# Reading a minibinder's interface with PqqD, one change at a time

The starting design is a helical minibinder of 91 residues, modelled against coenzyme PQQ synthesis protein D (PqqD) from an unclassified Roseburia.

Target sequence: MNTTKNYQLRQAAGEYWLIRMDQQRFVYEKPIMLNEVGAMIWQQYMQGQTEKGIAALLQQTYGIDDQEAYQDVQQFIRQLREQGII

Starting design: SFFEFLSSLSEEEIDGLSKEDLLEIAELIANEIYSDLDILESEEELFEKYMNNYKNIIEQAVEEESPAEVIQNAKVYATVLKEDFEEALKQ

Structure prediction before any mutation:
Amino acid sequence: MNTTKNYQLRQAAGEYWLIRMDQQRFVYEKPIMLNEVGAMIWQQYMQGQTEKGIAALLQQTYGIDDQEAYQDVQQFIRQLREQGII
Amino acid sequence: SFFEFLSSLSEEEIDGLSKEDLLEIAELIANEIYSDLDILESEEELFEKYMNNYKNIIEQAVEEESPAEVIQNAKVYATVLKEDFEEALKQ
């Protein structure tokens, strides 16, 4: 998959953040805070995992109900698309 | 400590900070975050490059963000920039 890396996931100040990067230089954009679950979804999605695969991982890792995990993954990805991040 | 001072400010006090105050605060935040770096003379030019990038980002942020957001995001950017500088030294 040939994609431009516009965002990186970083840890700072005790939280996770999506930071926009442009050609390996900082481009100003307000960092986007993510919780731990959101950070995992981001990492797996960027690695090419399906939404179902990510939901299964959330269930395995956190014990989240299967239907709830899938809904959470779908909503998270939808929000990223609405914000233009993916 | 500087972070203890920042945490003592009320929301009203933060919202009243000028752009000049925020630029100074952001510089002090970076100085605190970088305080544990032992920068060699040979590394100073590279370090200045990362600090200039940080300053440029904050100059844009003060025009677009609330004071509270600038302070929070300055901590994030300084942390990220420190990590990127340290990684660059390994190369």
């Amino acid at each position: 998959m040939n994609t431009t890396k516009n965002y990186q996931l970083r840890q700072a100040a005790g939280e996770y953040w999506l930071i926009r990067m442009d050609q390996q230089r900082f481009v100003y954009e307000k960092p986007i805070m993510l919780n731990e679950v959101g950070a995992m979804i981001w990492q797996q999605y960027m690695q090419g995992q399906t939404e179902k695969g990510i939901a299964a991982l959330l269930q395995q890792t956190y014990g989240i109900d299967d239907q709830e995990a899938y809904q959470d993954v779908q909503q998270f990805i939808r929000q990223l698309r609405e914000q233009g991040i993916i | 400590s500087f972070f203890e001072f920042l945490s003592s400010l009320s929301e009203e006090e933060i919202d009243g900070l000028s752009k000049e105050d925020l630029l100074e605060i952001a510089e002090l935040i970076a100085n605190e975050i970088y305080s544990d770096l032992d920068i060699l003379e040979s590394e100073e030019e590279l370090f200045e490059k990362y600090m200039n990038n940080y300053k440029n980002i904050i100059e844009q942020a003060v025009e677009e963000e609330s004071p509270a957001e600038v302070i929070q995001n300055a901590k994030v950017y300084a942390t990220v920039l420190k990590e990127d500088f340290e990684e660059a030294l390994k190369q």

The binder sits on the target with helices 4 and 5. Helix 4 follows a long target loop, placing N53 and I57 against the target's F26, and Q60, A61 and E64 around its Y28. Helix 5 runs across the target's P31, W17 and A12, with salt bridges at either end: binder E69 to target K30, and binder E83 and D84 to target R10.

None of these binders has been made or tested, so every structure and every effect on binding is a prediction. Each step makes one change to the template, meaning the best design up to that point, and is compared with it.

## Helix 5, from the target's R10 to its P31

Step 1, D84Q, is predicted to destabilize the complex. In the template, D84 forms a salt bridge with the target's R10. Glutamine can hydrogen-bond but has no negative charge to offer arginine, which probably accounts for the loss. The variant cannot be placed reliably on the target, so its contacts are unknown. D84 stays.

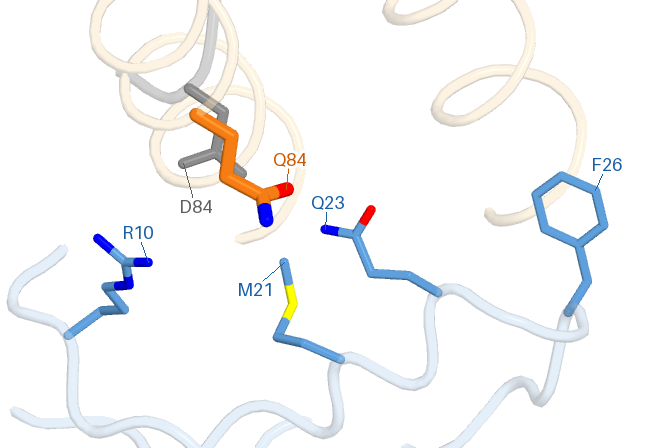
D84Q near the target's R10, M21, Q23 and F26, with the old side chain in gray, the new one in orange and target residues in blue. Throughout, dashed lines are the polar contacts of just the one model drawn; a bond that most other predictions lack is treated as absent in the text.

Step 2, V76I, leaves the predicted stability about where it was. Both side chains rest in the middle of helix 5 against the target's A12, W17 and P31, a nonpolar patch suited to either. The extra carbon finds no new partner, and elsewhere the binder's E65 loses touch with the target's K30. Valine is kept.

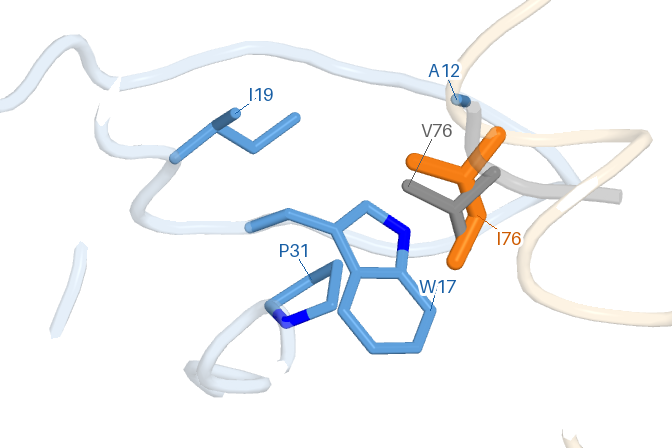
V76I beside the target's A12, W17, I19 and P31.

In step 3, Y77D is strongly disfavored by the calculation. Y77 lies against the target's P31 and hydrogen-bonds to the backbone of its E29. Aspartate is much shorter, has no ring to lay on proline, and would bring a negative charge close to backbone carbonyls. Any of these could contribute, but the model settles on no dependable binding arrangement that would tell them apart.

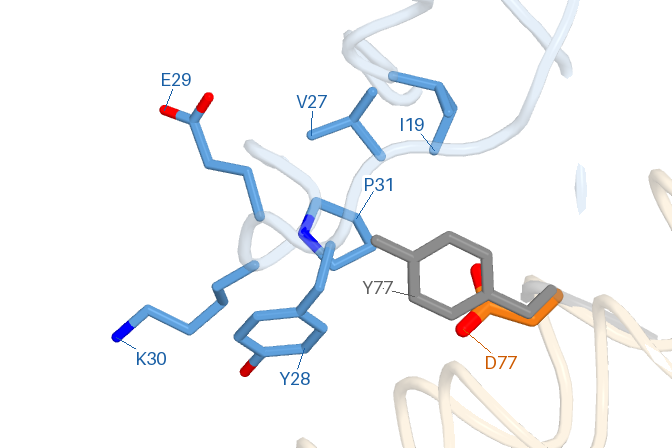
Y77D laid onto the earlier design's pose, with the target's I19 and V27 through P31.

## The target's long loop and the binder's helices

Step 4 is N53Y, and it is predicted to stabilize the complex greatly. From helix 4, asparagine touches only the target's F26. Tyrosine keeps that contact, extends to M21, D22 and Q23, and hydrogen-bonds to the backbone of D22.

Its neighbors join in: binder Y50 now meets target Q23, N56 meets F26, and Q60 hydrogen-bonds to the F26 backbone. A plausible reading is that a large ring with a polar tip bridges this stretch of loop and seats it against the helix. The Y53 design becomes the template.

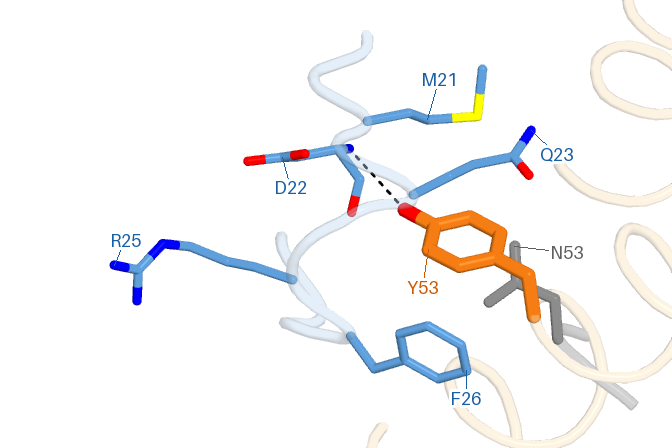
N53Y among the target's M21, D22, Q23, R25 and F26.

The calculation strongly disfavors I57K in step 5. One turn along helix 4, I57 packs against the target's Y28 in the current template. Lysine trades a compact, branched hydrocarbon for a flexible chain with a charged end, which is likely costly beside an aromatic ring. That remains an inference, since the variant's position on the target is too uncertain to read.

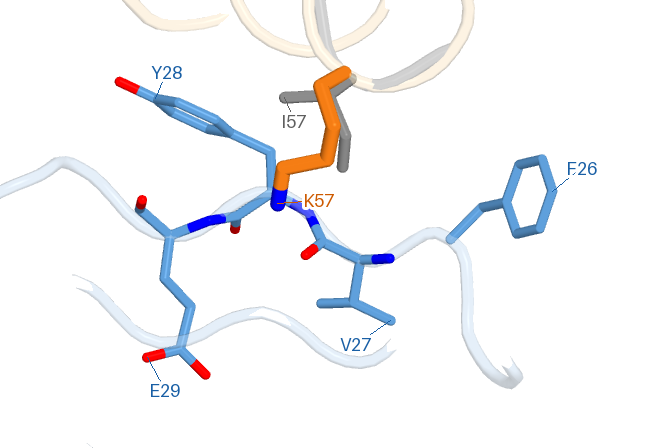
I57K laid onto the earlier design's pose, with the target's F26, V27, Y28 and E29.

Step 6, F2L, is essentially neutral in the calculation. This position is in helix 1, and neither residue makes a consistent contact with the target. Exchanging one hydrophobe for another here gives no reason to update the template.

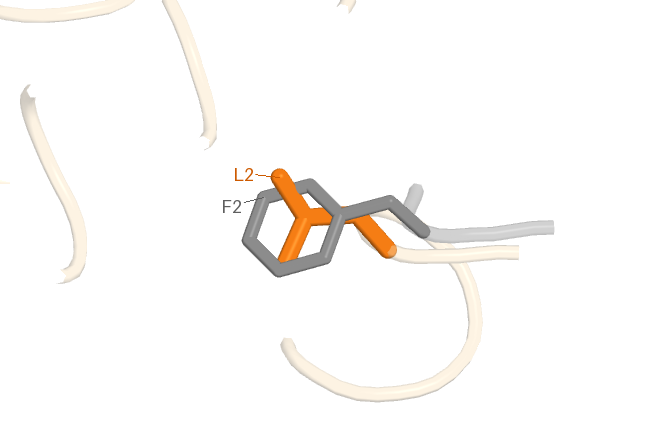
F2L, with no target residue near enough to be drawn.

With step 7, V80Q, the complex is predicted to be much less stable. V80, in helix 5, packs against the target's R10 and M21 and makes a backbone hydrogen bond with R10. Glutamine has the same backbone groups, so its longer, polar side chain is the likelier problem in a spot that accommodates a small hydrophobe. No trustworthy pose emerges to confirm this.

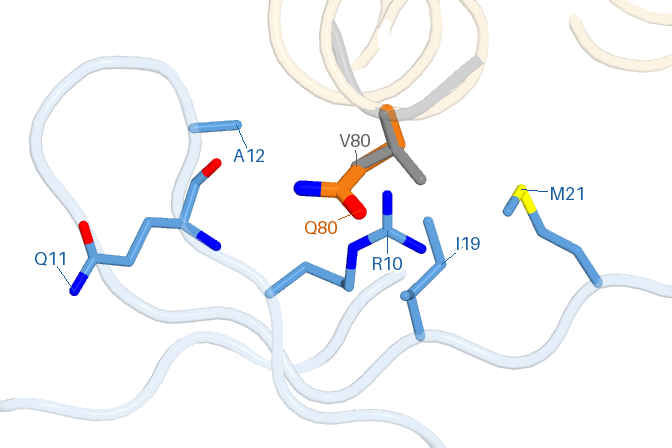
V80Q laid onto the earlier design's pose, with the target's R10, Q11, A12, I19 and M21.

Step 8, A61G, is predicted to destabilize the complex severely. The alanine methyl on helix 4 sits against the target's Y28, whereas glycine hardly reaches it. The binder's Y77 also loses Y28, although V76 picks up the target's I19. The methyl may help position the ring for other partners, and glycine also tends to weaken helices. The two effects cannot be separated here.

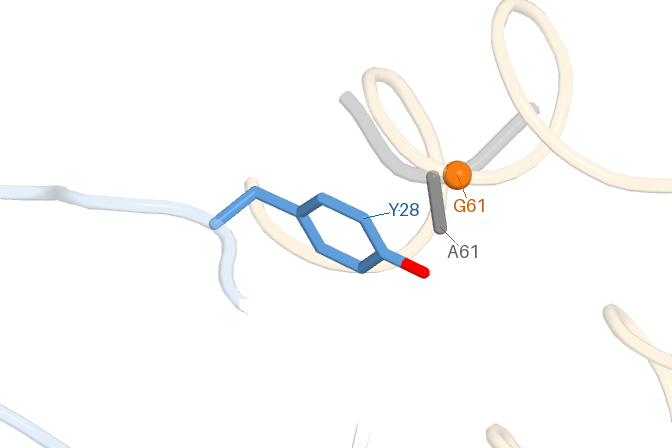
A61G next to the target's Y28.

Step 9 makes Y53S, which the calculation disfavors by a wide margin. Serine has no lasting contact with the target, so the packing against M21, D22, Q23 and F26 goes, along with the hydrogen bond to D22. The contacts that binder Y50, N56 and Q60 gained in step 4 go too. A hydroxyl this close to the helix apparently cannot stand in for one carried on a ring. The template keeps Y53.

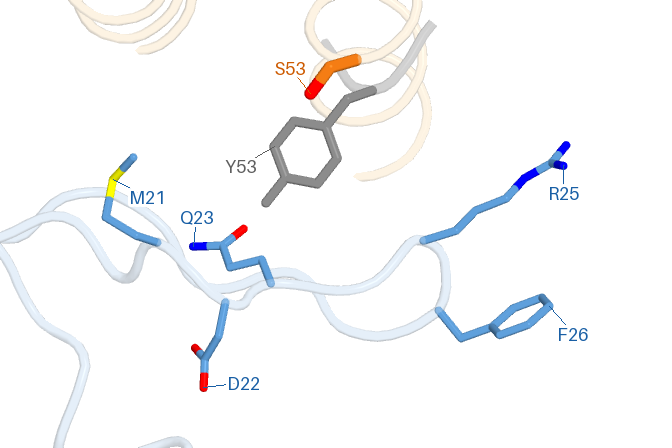
Y53S with the target's M21, D22, Q23, R25 and F26.

## The W17 patch and the two contact helices

Step 10, Q72L, is predicted to stabilize the complex. Both residues reach from helix 5 to the target's W17, and no new partner appears. The gain probably lies in the character of that contact, since leucine can cover the indole with hydrocarbon without taking a polar amide out of water. L72 is carried forward, alongside Y53, in the new template.

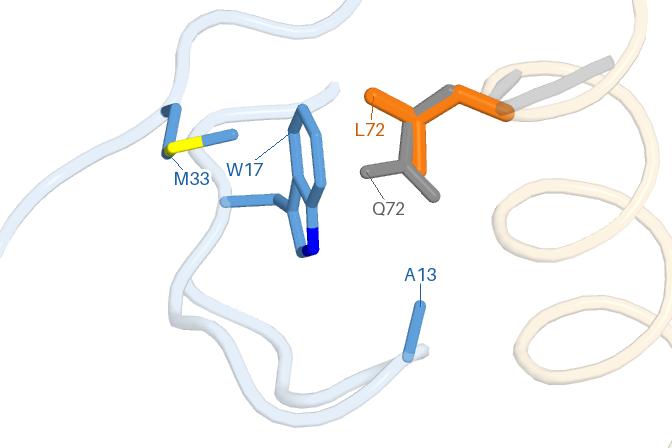
Q72L beside the target's A13, W17 and M33.

I58M, in step 11, makes no appreciable difference to the predicted stability. Although it is next to I57 in helix 4, position 58 has no regular contact with the target as either residue. Belonging to a contact helix does not put a side chain in the interface, and the template is unchanged.

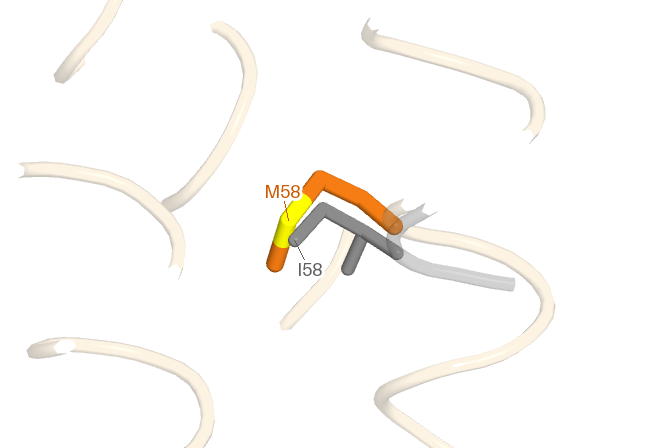
I58M, where no target residue lies close enough to be shown.

Step 12 is the reversion Y53N, and it is disfavored by the calculation. Asparagine hydrogen-bonds to the backbone of the target's F26 but gives up M21, D22 and Q23. Binder Y50, N56 and I57 lose their contacts with target Q23, F26 and V27, respectively. Helix 5 gains some packing, with Y77 and V80 meeting the target's F26 and V80 also meeting I19, but this seems too little to replace the tyrosine.

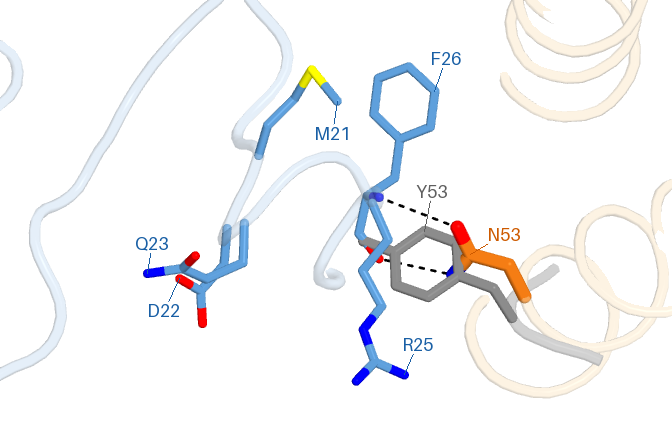
Y53N among the target's M21, D22, Q23, R25 and F26.

In step 13, N73I comes out about level with the template in the calculation. N73, on helix 5, hydrogen-bonds to the target's Y28 and touches P31, while isoleucine simply packs against Y28. Binder I57 and Q60 also let go of the target's V27, and V76 of its P31. Nonpolar packing may offset the missing hydrogen bond, though the contacts do not really explain the tie. N73 remains.

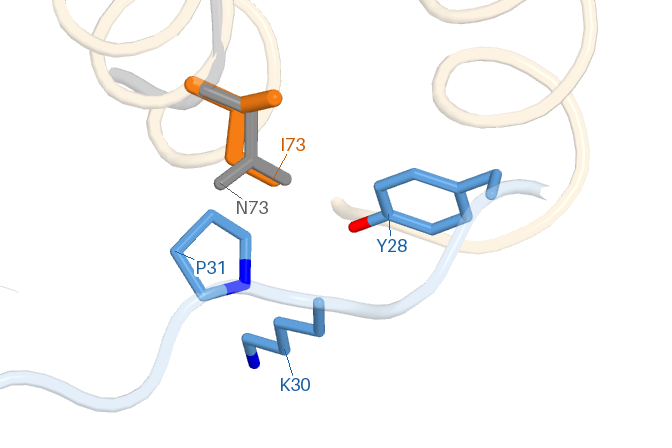
N73I with the target's Y28, K30 and P31.

Step 14, Y53I, is predicted to destabilize the complex. Isoleucine holds on to the target's F26 but does not extend to M21, D22 or Q23. Binder Y50, N56 and I57 lose the same contacts as in step 12, while V80 gains the target's I19. Hydrophobicity alone appears insufficient at this position, which also seems to need reach.

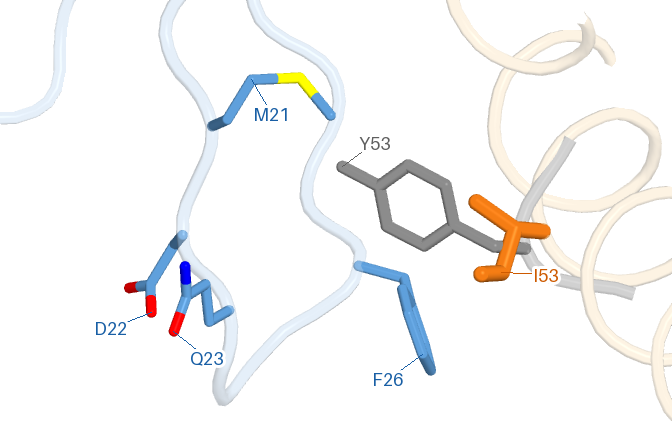
Y53I near the target's M21, D22, Q23 and F26.

## Around the rim: the target's R10, D22, Y28 and W17

The calculation heavily disfavors E83M in step 15. Glutamate on helix 5 forms a salt bridge with the target's R10, which the uncharged methionine only grazes. The effect spreads to helix 4, where Y50 loses the target's Q23 and Y53 loses both M21 and its hydrogen bond to D22. V80 gains the target's I19. Together with D84Q, this suggests that R10 is best met by both acids.

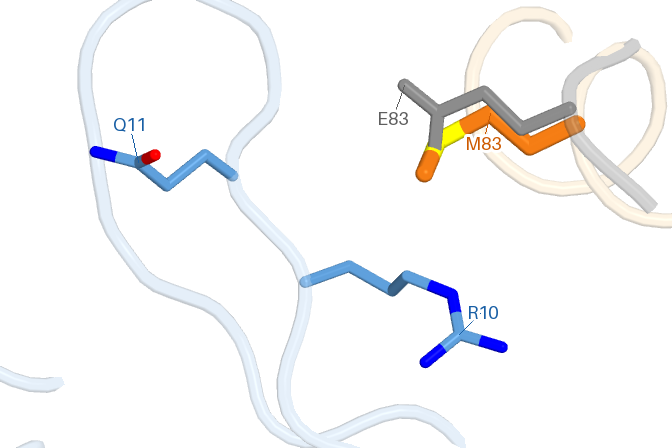
E83M beside the target's R10 and Q11.

Step 16, Y53F, is also predicted to destabilize the complex. Phenylalanine still packs against the target's M21, Q23 and F26, and binder V80 gains I19, but the contact with D22 and the hydrogen bond to its backbone disappear. Since the two residues differ only by a hydroxyl, this is the cleanest evidence that tyrosine's polar tip adds something beyond the ring.

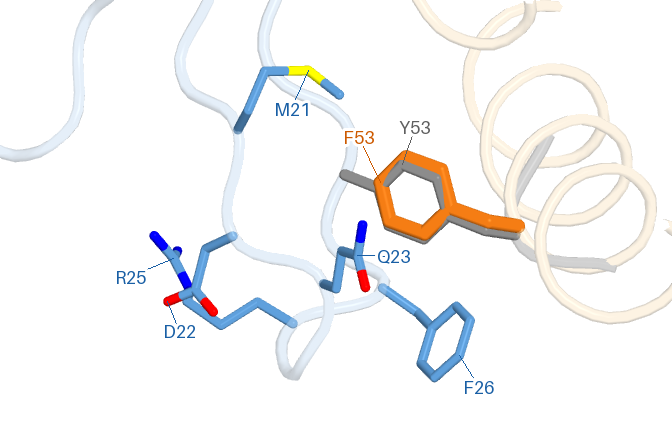
Y53F with the target's M21, D22, Q23, R25 and F26.

Step 17, E64R, is neither favored nor disfavored by the calculation. Both side chains lean on the target's Y28 from helix 4, and neither forms a salt bridge with the target. The contact probably uses the hydrocarbon stem that they share, which would explain why reversing the charge matters so little. The template keeps E64.

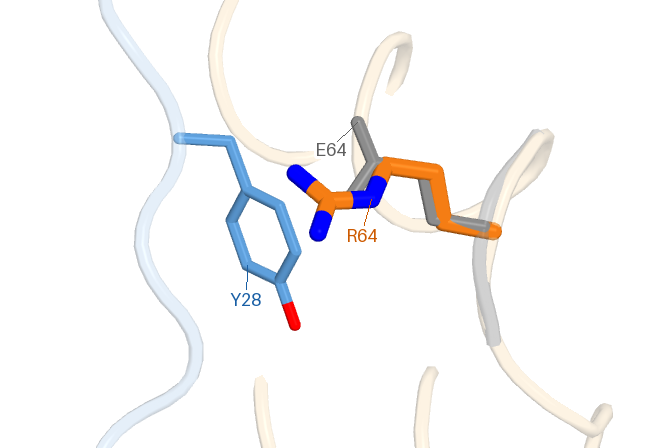
E64R against the target's Y28.

For step 18, L72K, the prediction is a large destabilization of the complex. Lysine still touches the target's W17, but farther away binder Y50 loses target Q23, and Y53 loses M21 and the hydrogen bond to D22. Lysine can pair well with tryptophan in some geometries, yet here both it and glutamine trail leucine, suggesting a preference for a nonpolar partner. The local contacts do not explain the distant losses.

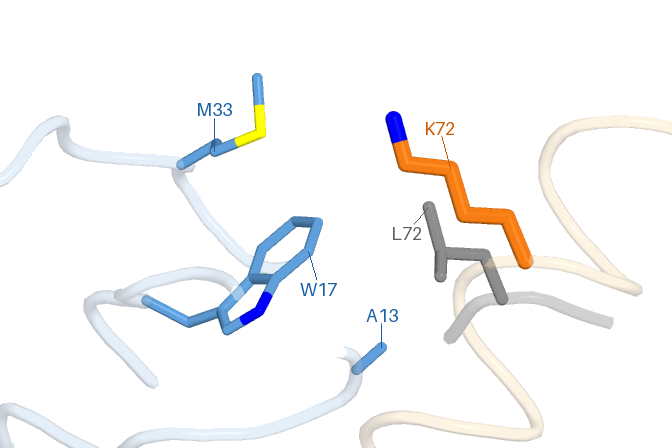
L72K beside the target's A13, W17 and M33.

## What this target wants from a binder

The best design is the template from step 10, carrying N53Y and Q72L. The calculation favors it strongly over the start and models its interface with confidence.

Final design: SFFEFLSSLSEEEIDGLSKEDLLEIAELIANEIYSDLDILESEEELFEKYMNYYKNIIEQAVEEESPAEVILNAKVYATVLKEDFEEALKQ

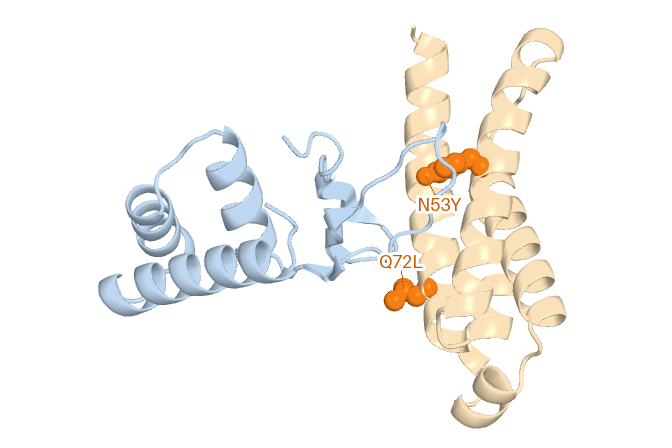
The whole final complex, with the target in pale blue, the binder in pale orange and the side chains that differ from the start as orange spheres.

Along the target's loop from M21 to F26, the predictions favor tyrosine at binder position 53, with a ring to span the loop and a hydroxyl to reach the D22 backbone. Phenylalanine, isoleucine and asparagine all fall short, and serine is heavily disfavored. Around the target's Y28, they favor the nonpolar side chains of I57 and A61, with Y77 lying against P31 and hydrogen-bonding to the E29 backbone.

On the target's strands, the predictions favor leucine at binder position 72 against W17, valine or isoleucine at 76, and valine at 80. The target's R10 calls for negative charge at both 83 and 84. Positions 64 and 73 tolerate the alternatives tried, as do 2 and 58 outside the interface.

The predictions argue against putting charged or polar side chains in place of the hydrophobic and aromatic ones at 57, 72, 77 and 80. They also argue against removing the methyl at 61, shortening the side chain at 53, or neutralizing either acid that faces R10.